Mutating a minibinder against the magnesium transporter CorA

The starting design is a 74-residue minibinder of two helices, set against a largely helical stretch of the magnesium transporter CorA from Actinomycetota.

Target: MSQVSNRLNRVMKSLTSWGAIILVPTLIAGIYGMNFRHMPELSWRFGYPFALGAMAITAGALYVAFKRRDWL

Starting design: DKEAILEVLEFLEISAEIIKKKVKKALKVIREELKKHPDEAKYIKKKEKEVKEFSAFHLGPIATAYNIVAAHLQ

All structures and binding outcomes here come from computation, and none has been measured experimentally.

The binder's first helix runs from target Tyr48, which its Ala4 and Ile5 touch, past target Ile22 and Trp18, to target Arg7, which forms salt bridges with its Glu32 and Glu33. The second helix travels back from target Val4 and Leu8 to target Gly33, whose backbone hydrogen-bonds with binder His72. Mutations always refer to the binder. Each variant is built on and compared with the reference, the best design so far.

Variant 1. Computationally, the binder carrying Glu7Lys, Val8Ala, Phe11Ser and Ile44Glu binds less favorably than the reference. In the reference, Phe11 rests on target Pro25 and Met55 and Ile44 on target Val4, while Glu7 and Val8 graze target Leu52. The variant has no reliable pose. Turning two hydrophobic contacts polar is a plausible cause, but the four mutations cannot be separated.

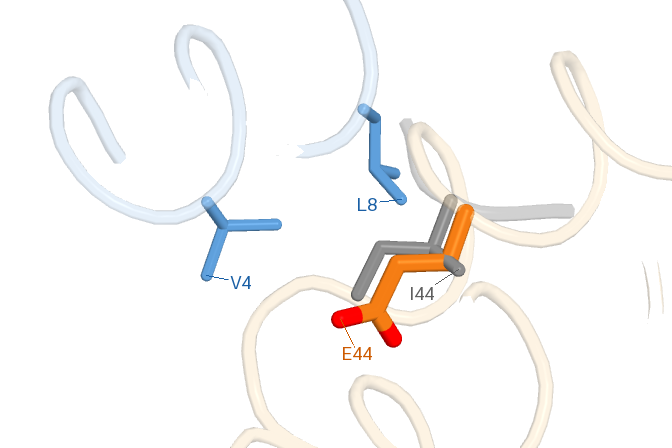
Ile44Glu beside target Val4 and Leu8, with the old side chain in gray, the new one in orange and target residues in blue. These views use one predicted model apiece and draw its polar contacts as dashes; only those that persist from model to model count as bonds in the text.

Variant 2. According to the prediction, His37Tyr makes the binder no better or worse at holding the target. Both rings lie against target Val4 from the binder's loop, so the larger one seems to add nothing.

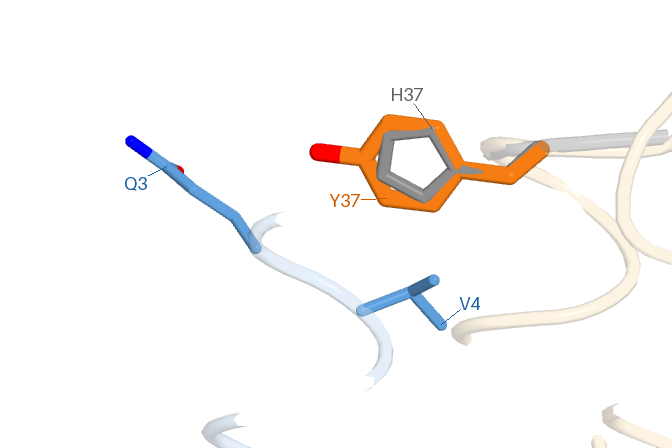
His37Tyr with target Gln3 and Val4.

Variant 3. After Lys47Asn, the binder's expected affinity is level with the reference. Asparagine keeps lysine's contacts with target Leu8 and Met12, which suggests that neither the positive charge nor the long chain is needed.

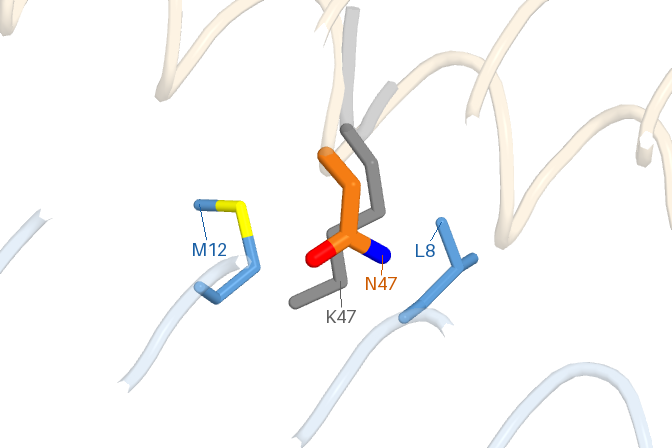
Lys47Asn with target Leu8 and Met12.

Variant 4. With Ile30Val, predicted affinity is preserved. Isoleucine sits against target Leu8, whereas valine, one carbon smaller, only brushes it. That contact apparently contributes little.

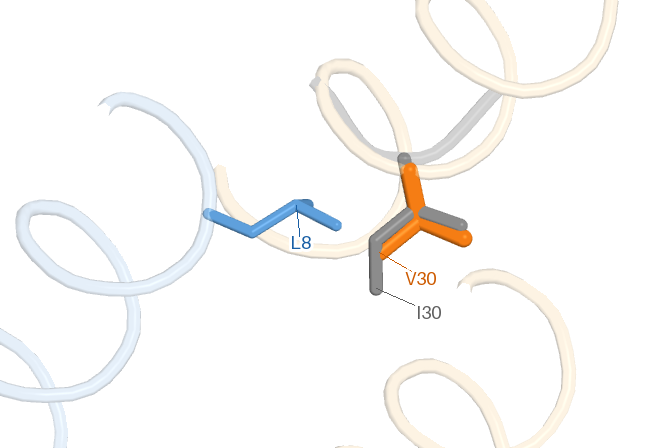
Ile30Val next to target Leu8.

Variant 5. In the model, Ala4Met renders the binder no more or less sticky toward the target. The residue stays against target Tyr48 and adds a hydrogen bond to it through the binder's backbone. There seems to be room for a longer side chain, but no reward.

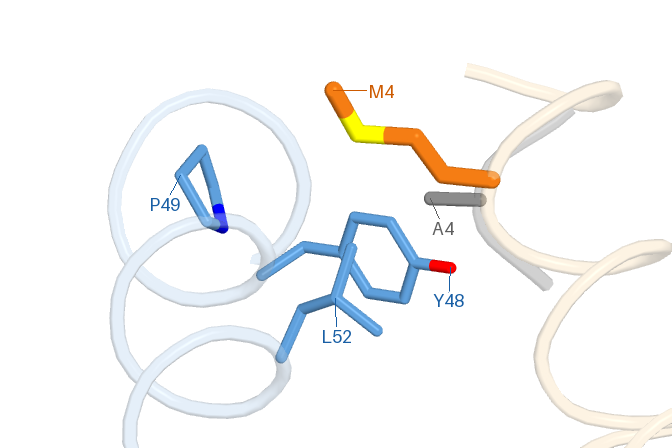
Ala4Met with target Tyr48, Pro49 and Leu52.

Variant 6. The binder carrying Glu40Arg is computed to bind comparably to the reference. This loop position grazes target Met1 before, and target Met1 and Ser5 after. Such light contact may be why reversing the charge matters so little.

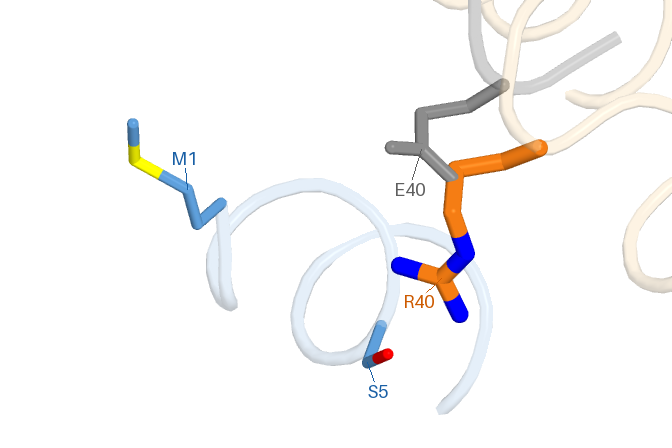
Glu40Arg near target Met1 and Ser5.

Variant 7. The prediction has Asp1Val making the binder worse at holding the target. Aspartate has no stable partner, while valine reaches target Trp44. Elsewhere, binder Glu33 settles against target Arg7 and binder Ile30 leaves target Leu8. The new hydrophobic contact may come at the cost of the fit farther along.

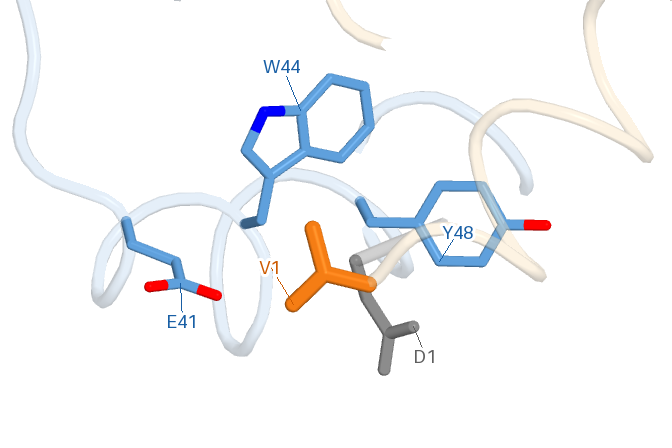
Asp1Val with target Glu41, Trp44 and Tyr48.

Variant 8. After Phe11Met, Ala26Ile, Glu32His and Glu40Asp, the binder shows a predicted loss in affinity. No dependable pose emerges. The set removes the aromatic ring on target Pro25 and Met55 and the acid paired with target Arg7. It also adds bulk near target Val11 and Leu15 and shortens the side chain near target Met1. No single mutation can be blamed, though both variants that replace Phe11 lack a clear pose.

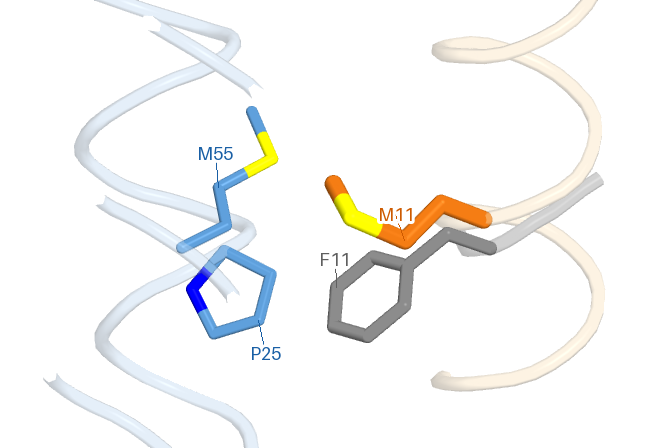
Phe11Met with target Pro25 and Met55.

Variant 9. With Glu50Val, modelled affinity holds steady. Valine makes fuller contact with target Met12 than glutamate does, and binder Val8 picks up target Met55. A nonpolar side chain suits methionine, so the contacts do not explain the lack of a gain.

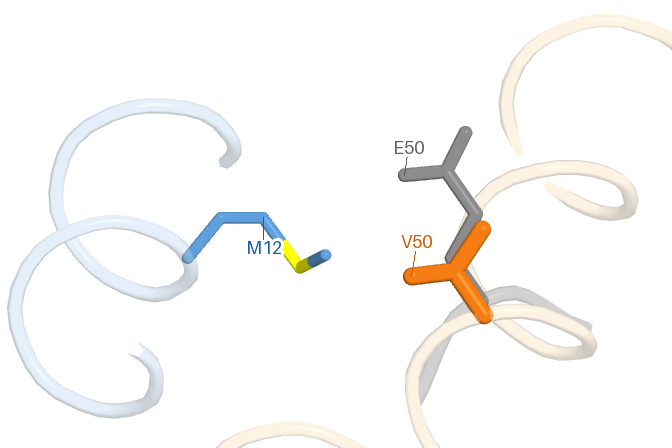
Glu50Val beside target Met12.

Variant 10. Asp1Leu renders the binder less sticky toward the target in the model. Like valine, leucine gives this unengaged position a contact with target Trp44. The far end rearranges: binder Glu33 trades its salt bridge with target Arg7 for a hydrogen bond to target Ser5, and binder Tyr43 gains target Val4 as binder His37 loses it. Binder Glu40 meets target Gln3, and binder Ile30 again leaves target Leu8. This hints at a shift of the whole binder.

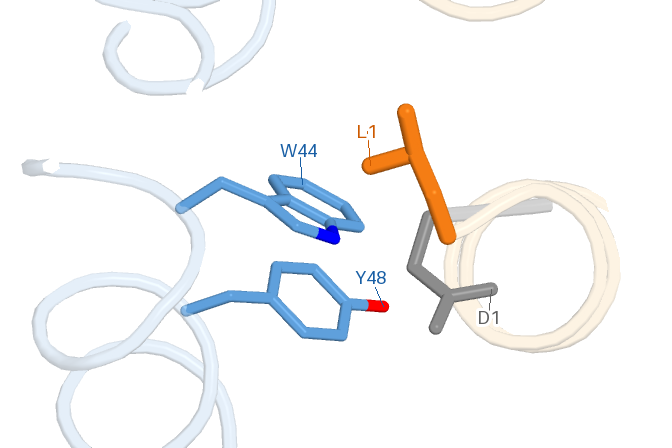
Asp1Leu with target Trp44 and Tyr48.

Variant 11. Computationally, the binder carrying Ile68Ala binds more favorably than the reference. Isoleucine touches target Gly33 and Met34, and alanine only the glycine. On the first helix, Ala4, Glu7 and Val8 gain target Pro49, Leu52 and Met55 respectively, while Leu12 loses target Thr26. Glycine leaves the target's backbone exposed, and a small residue opposite it probably lets the helices seat better. Ile68Ala is carried forward.

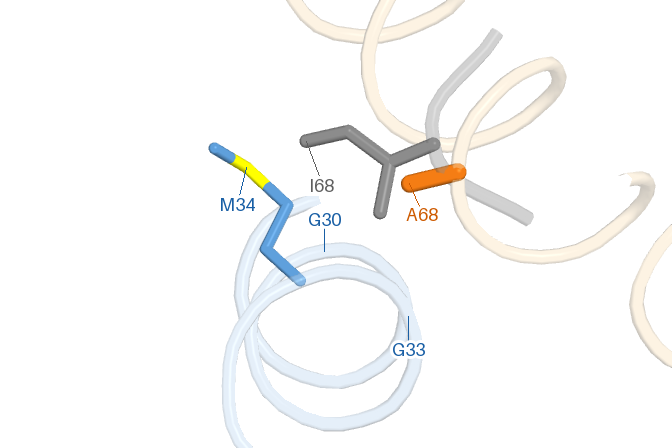
Ile68Ala with target Gly30, Gly33 and Met34.

Variant 12. According to the prediction, Asp1Met weakens the binder's hold. Aspartate now grazes target Pro49, whereas methionine lies against target Phe36, Trp44 and Tyr48. Despite other added contacts, binder Ala4 loses target Pro49, and binder Glu7 and Val8 lose target Leu52. All three hydrophobic replacements reach target Trp44 and disturb contacts elsewhere. They also remove an acid that may stabilize the start of the helix.

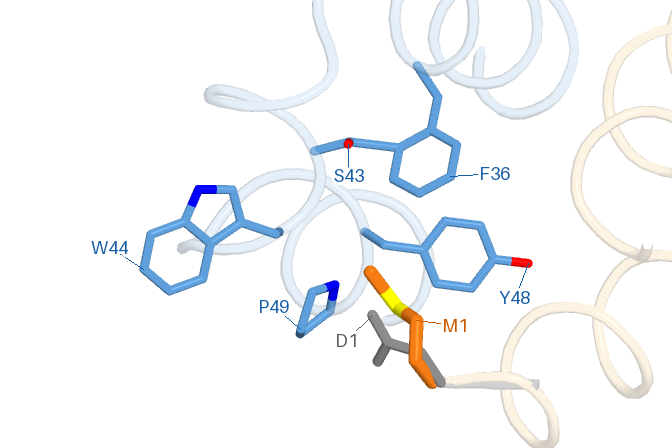
Asp1Met among target Phe36, Ser43, Trp44, Tyr48 and Pro49.

Variant 13. After Glu7Gly, the binder shows a predicted gain in affinity. Glutamate presses on target Leu52, which glycine hardly reaches. Binder Asp1 closes on target Pro49, and binder Phe57 loses target Leu23. Taking a charge away from a hydrophobic surface may outweigh glycine's usual cost to a helix. Glu7Gly joins Ile68Ala in the reference.

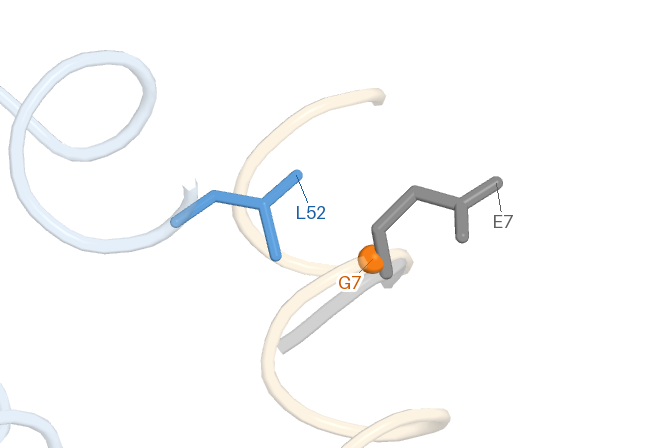
Glu7Gly beside target Leu52.

Variant 14. Where Ala4Met, Leu12Asp, Glu40Phe and Ala68Arg are made, computed affinity falls steeply. Met4 adds target Leu52 to alanine's contacts, and Phe40 keeps glutamate's contacts with target Met1 and Val4. Asp12 nearly loses the target Ala29 that leucine covers, and Arg68 spreads from target Gly33 onto target Gly30 and Met34. Binder Asp1, Val8 and Val69 each lose a contact. The two new charges on nonpolar surface are the likeliest causes, though neither is tested alone.

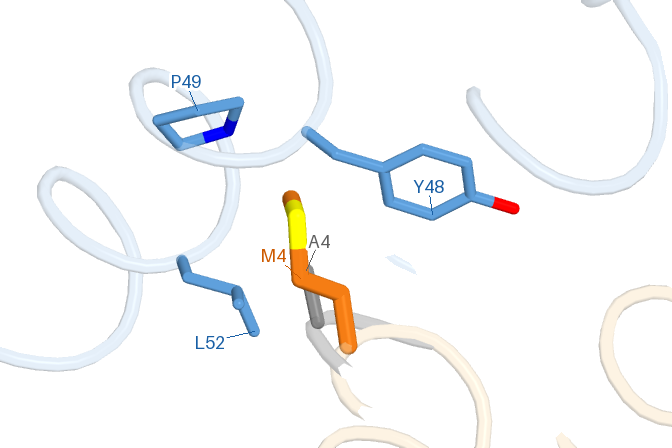
Ala4Met with target Tyr48, Pro49 and Leu52.

Variant 15. In the model, Val51Ala leaves the binder about as sticky as before. Valine's contacts with target Met12 and Leu15 fade to a light touch, and binder Asp1 leaves target Pro49. The valine appears dispensable.

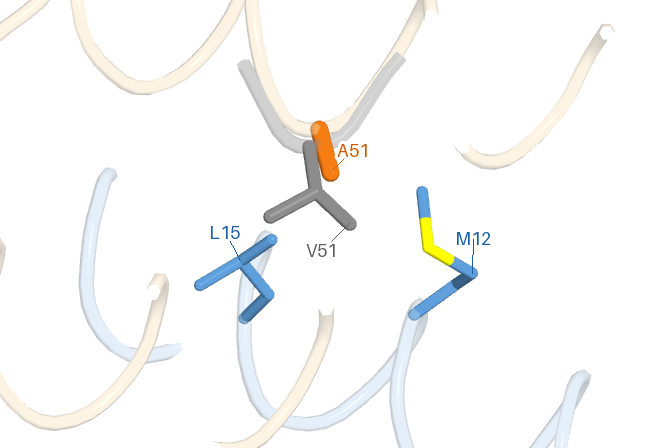
Val51Ala with target Met12 and Leu15.

Variant 16. The binder carrying Ser15Gly is predicted to bind on a par with the reference. Position 15 and binder Ile18 both give up close contact with target Ile22, while binder Phe11 gains target Ala59 and binder Leu12 regains target Thr26. These shifts may offset each other.

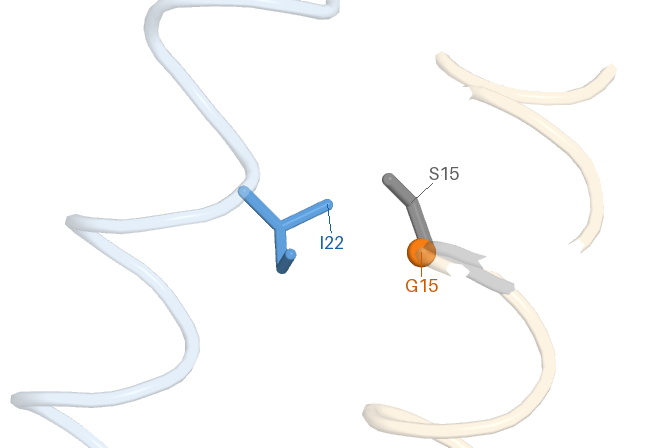
Ser15Gly next to target Ile22.

Variant 17. The prediction has Ile5Phe making the binder far worse at holding the target. Isoleucine rests on target Tyr48, but phenylalanine meets target Phe36 instead. Binder Asp1 and Ala4 lose target Pro49, and binder Val8 loses target Leu52. Gains at target Thr26 and Leu23 do not compensate. The ring seems too bulky, prying the start of the helix away.

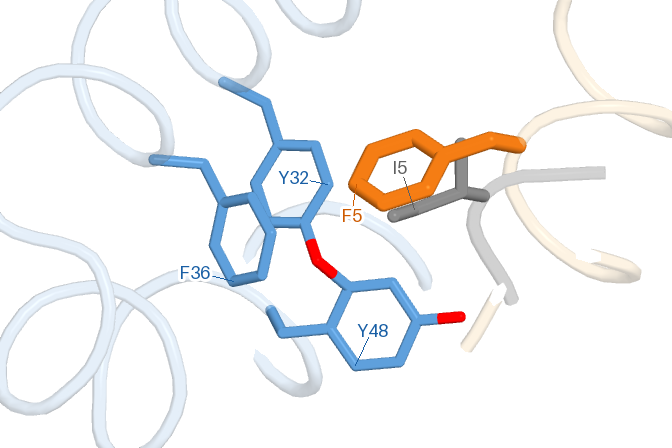
Ile5Phe with target Tyr32, Phe36 and Tyr48.

Variant 18. After Leu12Phe, the binder shows a large predicted loss in affinity. The ring keeps leucine's contact with target Ala29 and adds target Thr26, but binder Asp1 and Ala4 lose target Pro49 and binder Val8 loses target Met55. Here too, extra bulk probably holds the first helix off the target.

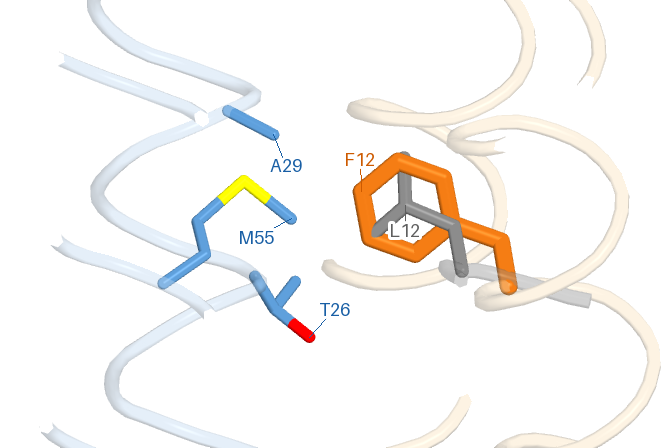
Leu12Phe with target Thr26, Ala29 and Met55.

Variant 19. Where Ser15Gly, Lys24Arg, Val51Ala and Pro61Lys are made, predicted affinity climbs. Gly15 loosens contact with target Ile22, and Ala51 with target Met12 and Leu15. Position 24 has no stable partner before or after. Pro61 only skims target Thr26, while Lys61 lies against target Leu23. Binder Leu12 and Phe57 recover target Thr26 and Leu23 respectively, as binder Asp1 and Ile18 each shed a contact. Ser15Gly and Val51Ala are each neutral alone, so removing a proline from within the second helix is an appealing explanation, but no variant isolates it. All four are carried forward.

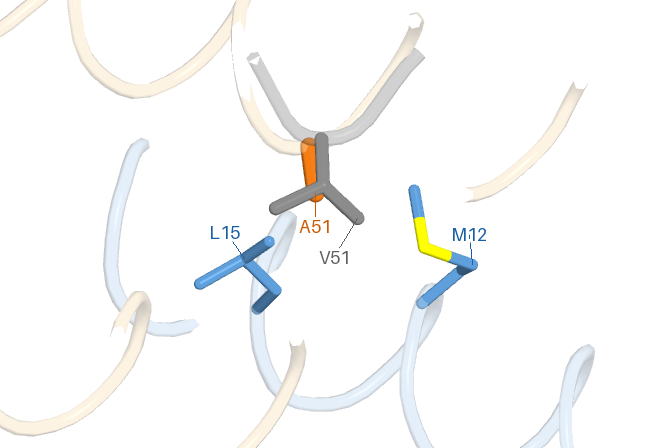
Val51Ala with target Met12 and Leu15.

The best design is variant 19, which carries Glu7Gly, Ser15Gly, Lys24Arg, Val51Ala, Pro61Lys and Ile68Ala. It is predicted to bind far better than the start, with a confidently modelled interface.

Final design: DKEAILGVLEFLEIGAEIIKKKVRKALKVIREELKKHPDEAKYIKKKEKEAKEFSAFHLGKIATAYNAVAAHLQ

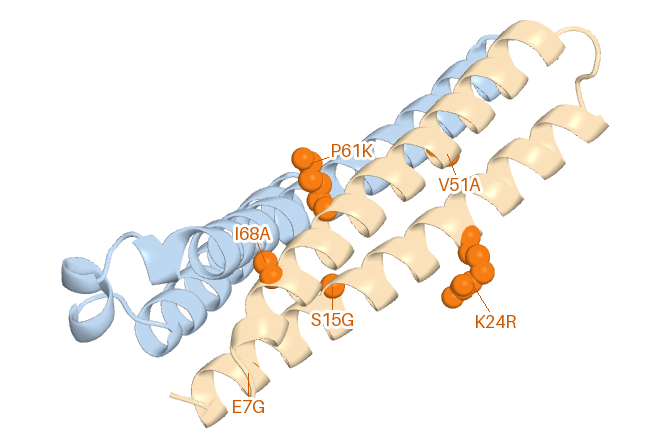
The final complex, with the target in pale blue, the binder in pale orange and side chains that differ from the start as orange spheres.

Against this target, the predictions favor a close, mostly nonpolar fit over added bulk. On the binder's first helix, they favor aliphatic side chains at Ile5, on target Tyr48, and Leu12, on target Thr26 and Ala29. Binder Val8 and Phe11 cover target Leu52, Met55 and Pro25, and are best kept, although they are only changed in combination. Small residues are favored at binder position 7, opposite target Leu52, and position 68, opposite target Gly33.

The final model also sets binder Glu32 and Glu33 against target Arg7, binder Phe54, Phe57, His58 and Ile62 along the target helix from Leu15 to Thr26, and binder His72 on the backbone of target Gly33. None of these is tested alone. Binder positions 4, 15, 30, 37, 40, 47, 50 and 51 tolerate the single substitutions tried.

The predictions argue against phenylalanine at binder positions 5 and 12, against hydrophobic replacements for Asp1 and, more tentatively, against charges at 12 and 68 or proline at 61. A new contact at the mutated residue is a poor guide unless the rest of the helix stays seated.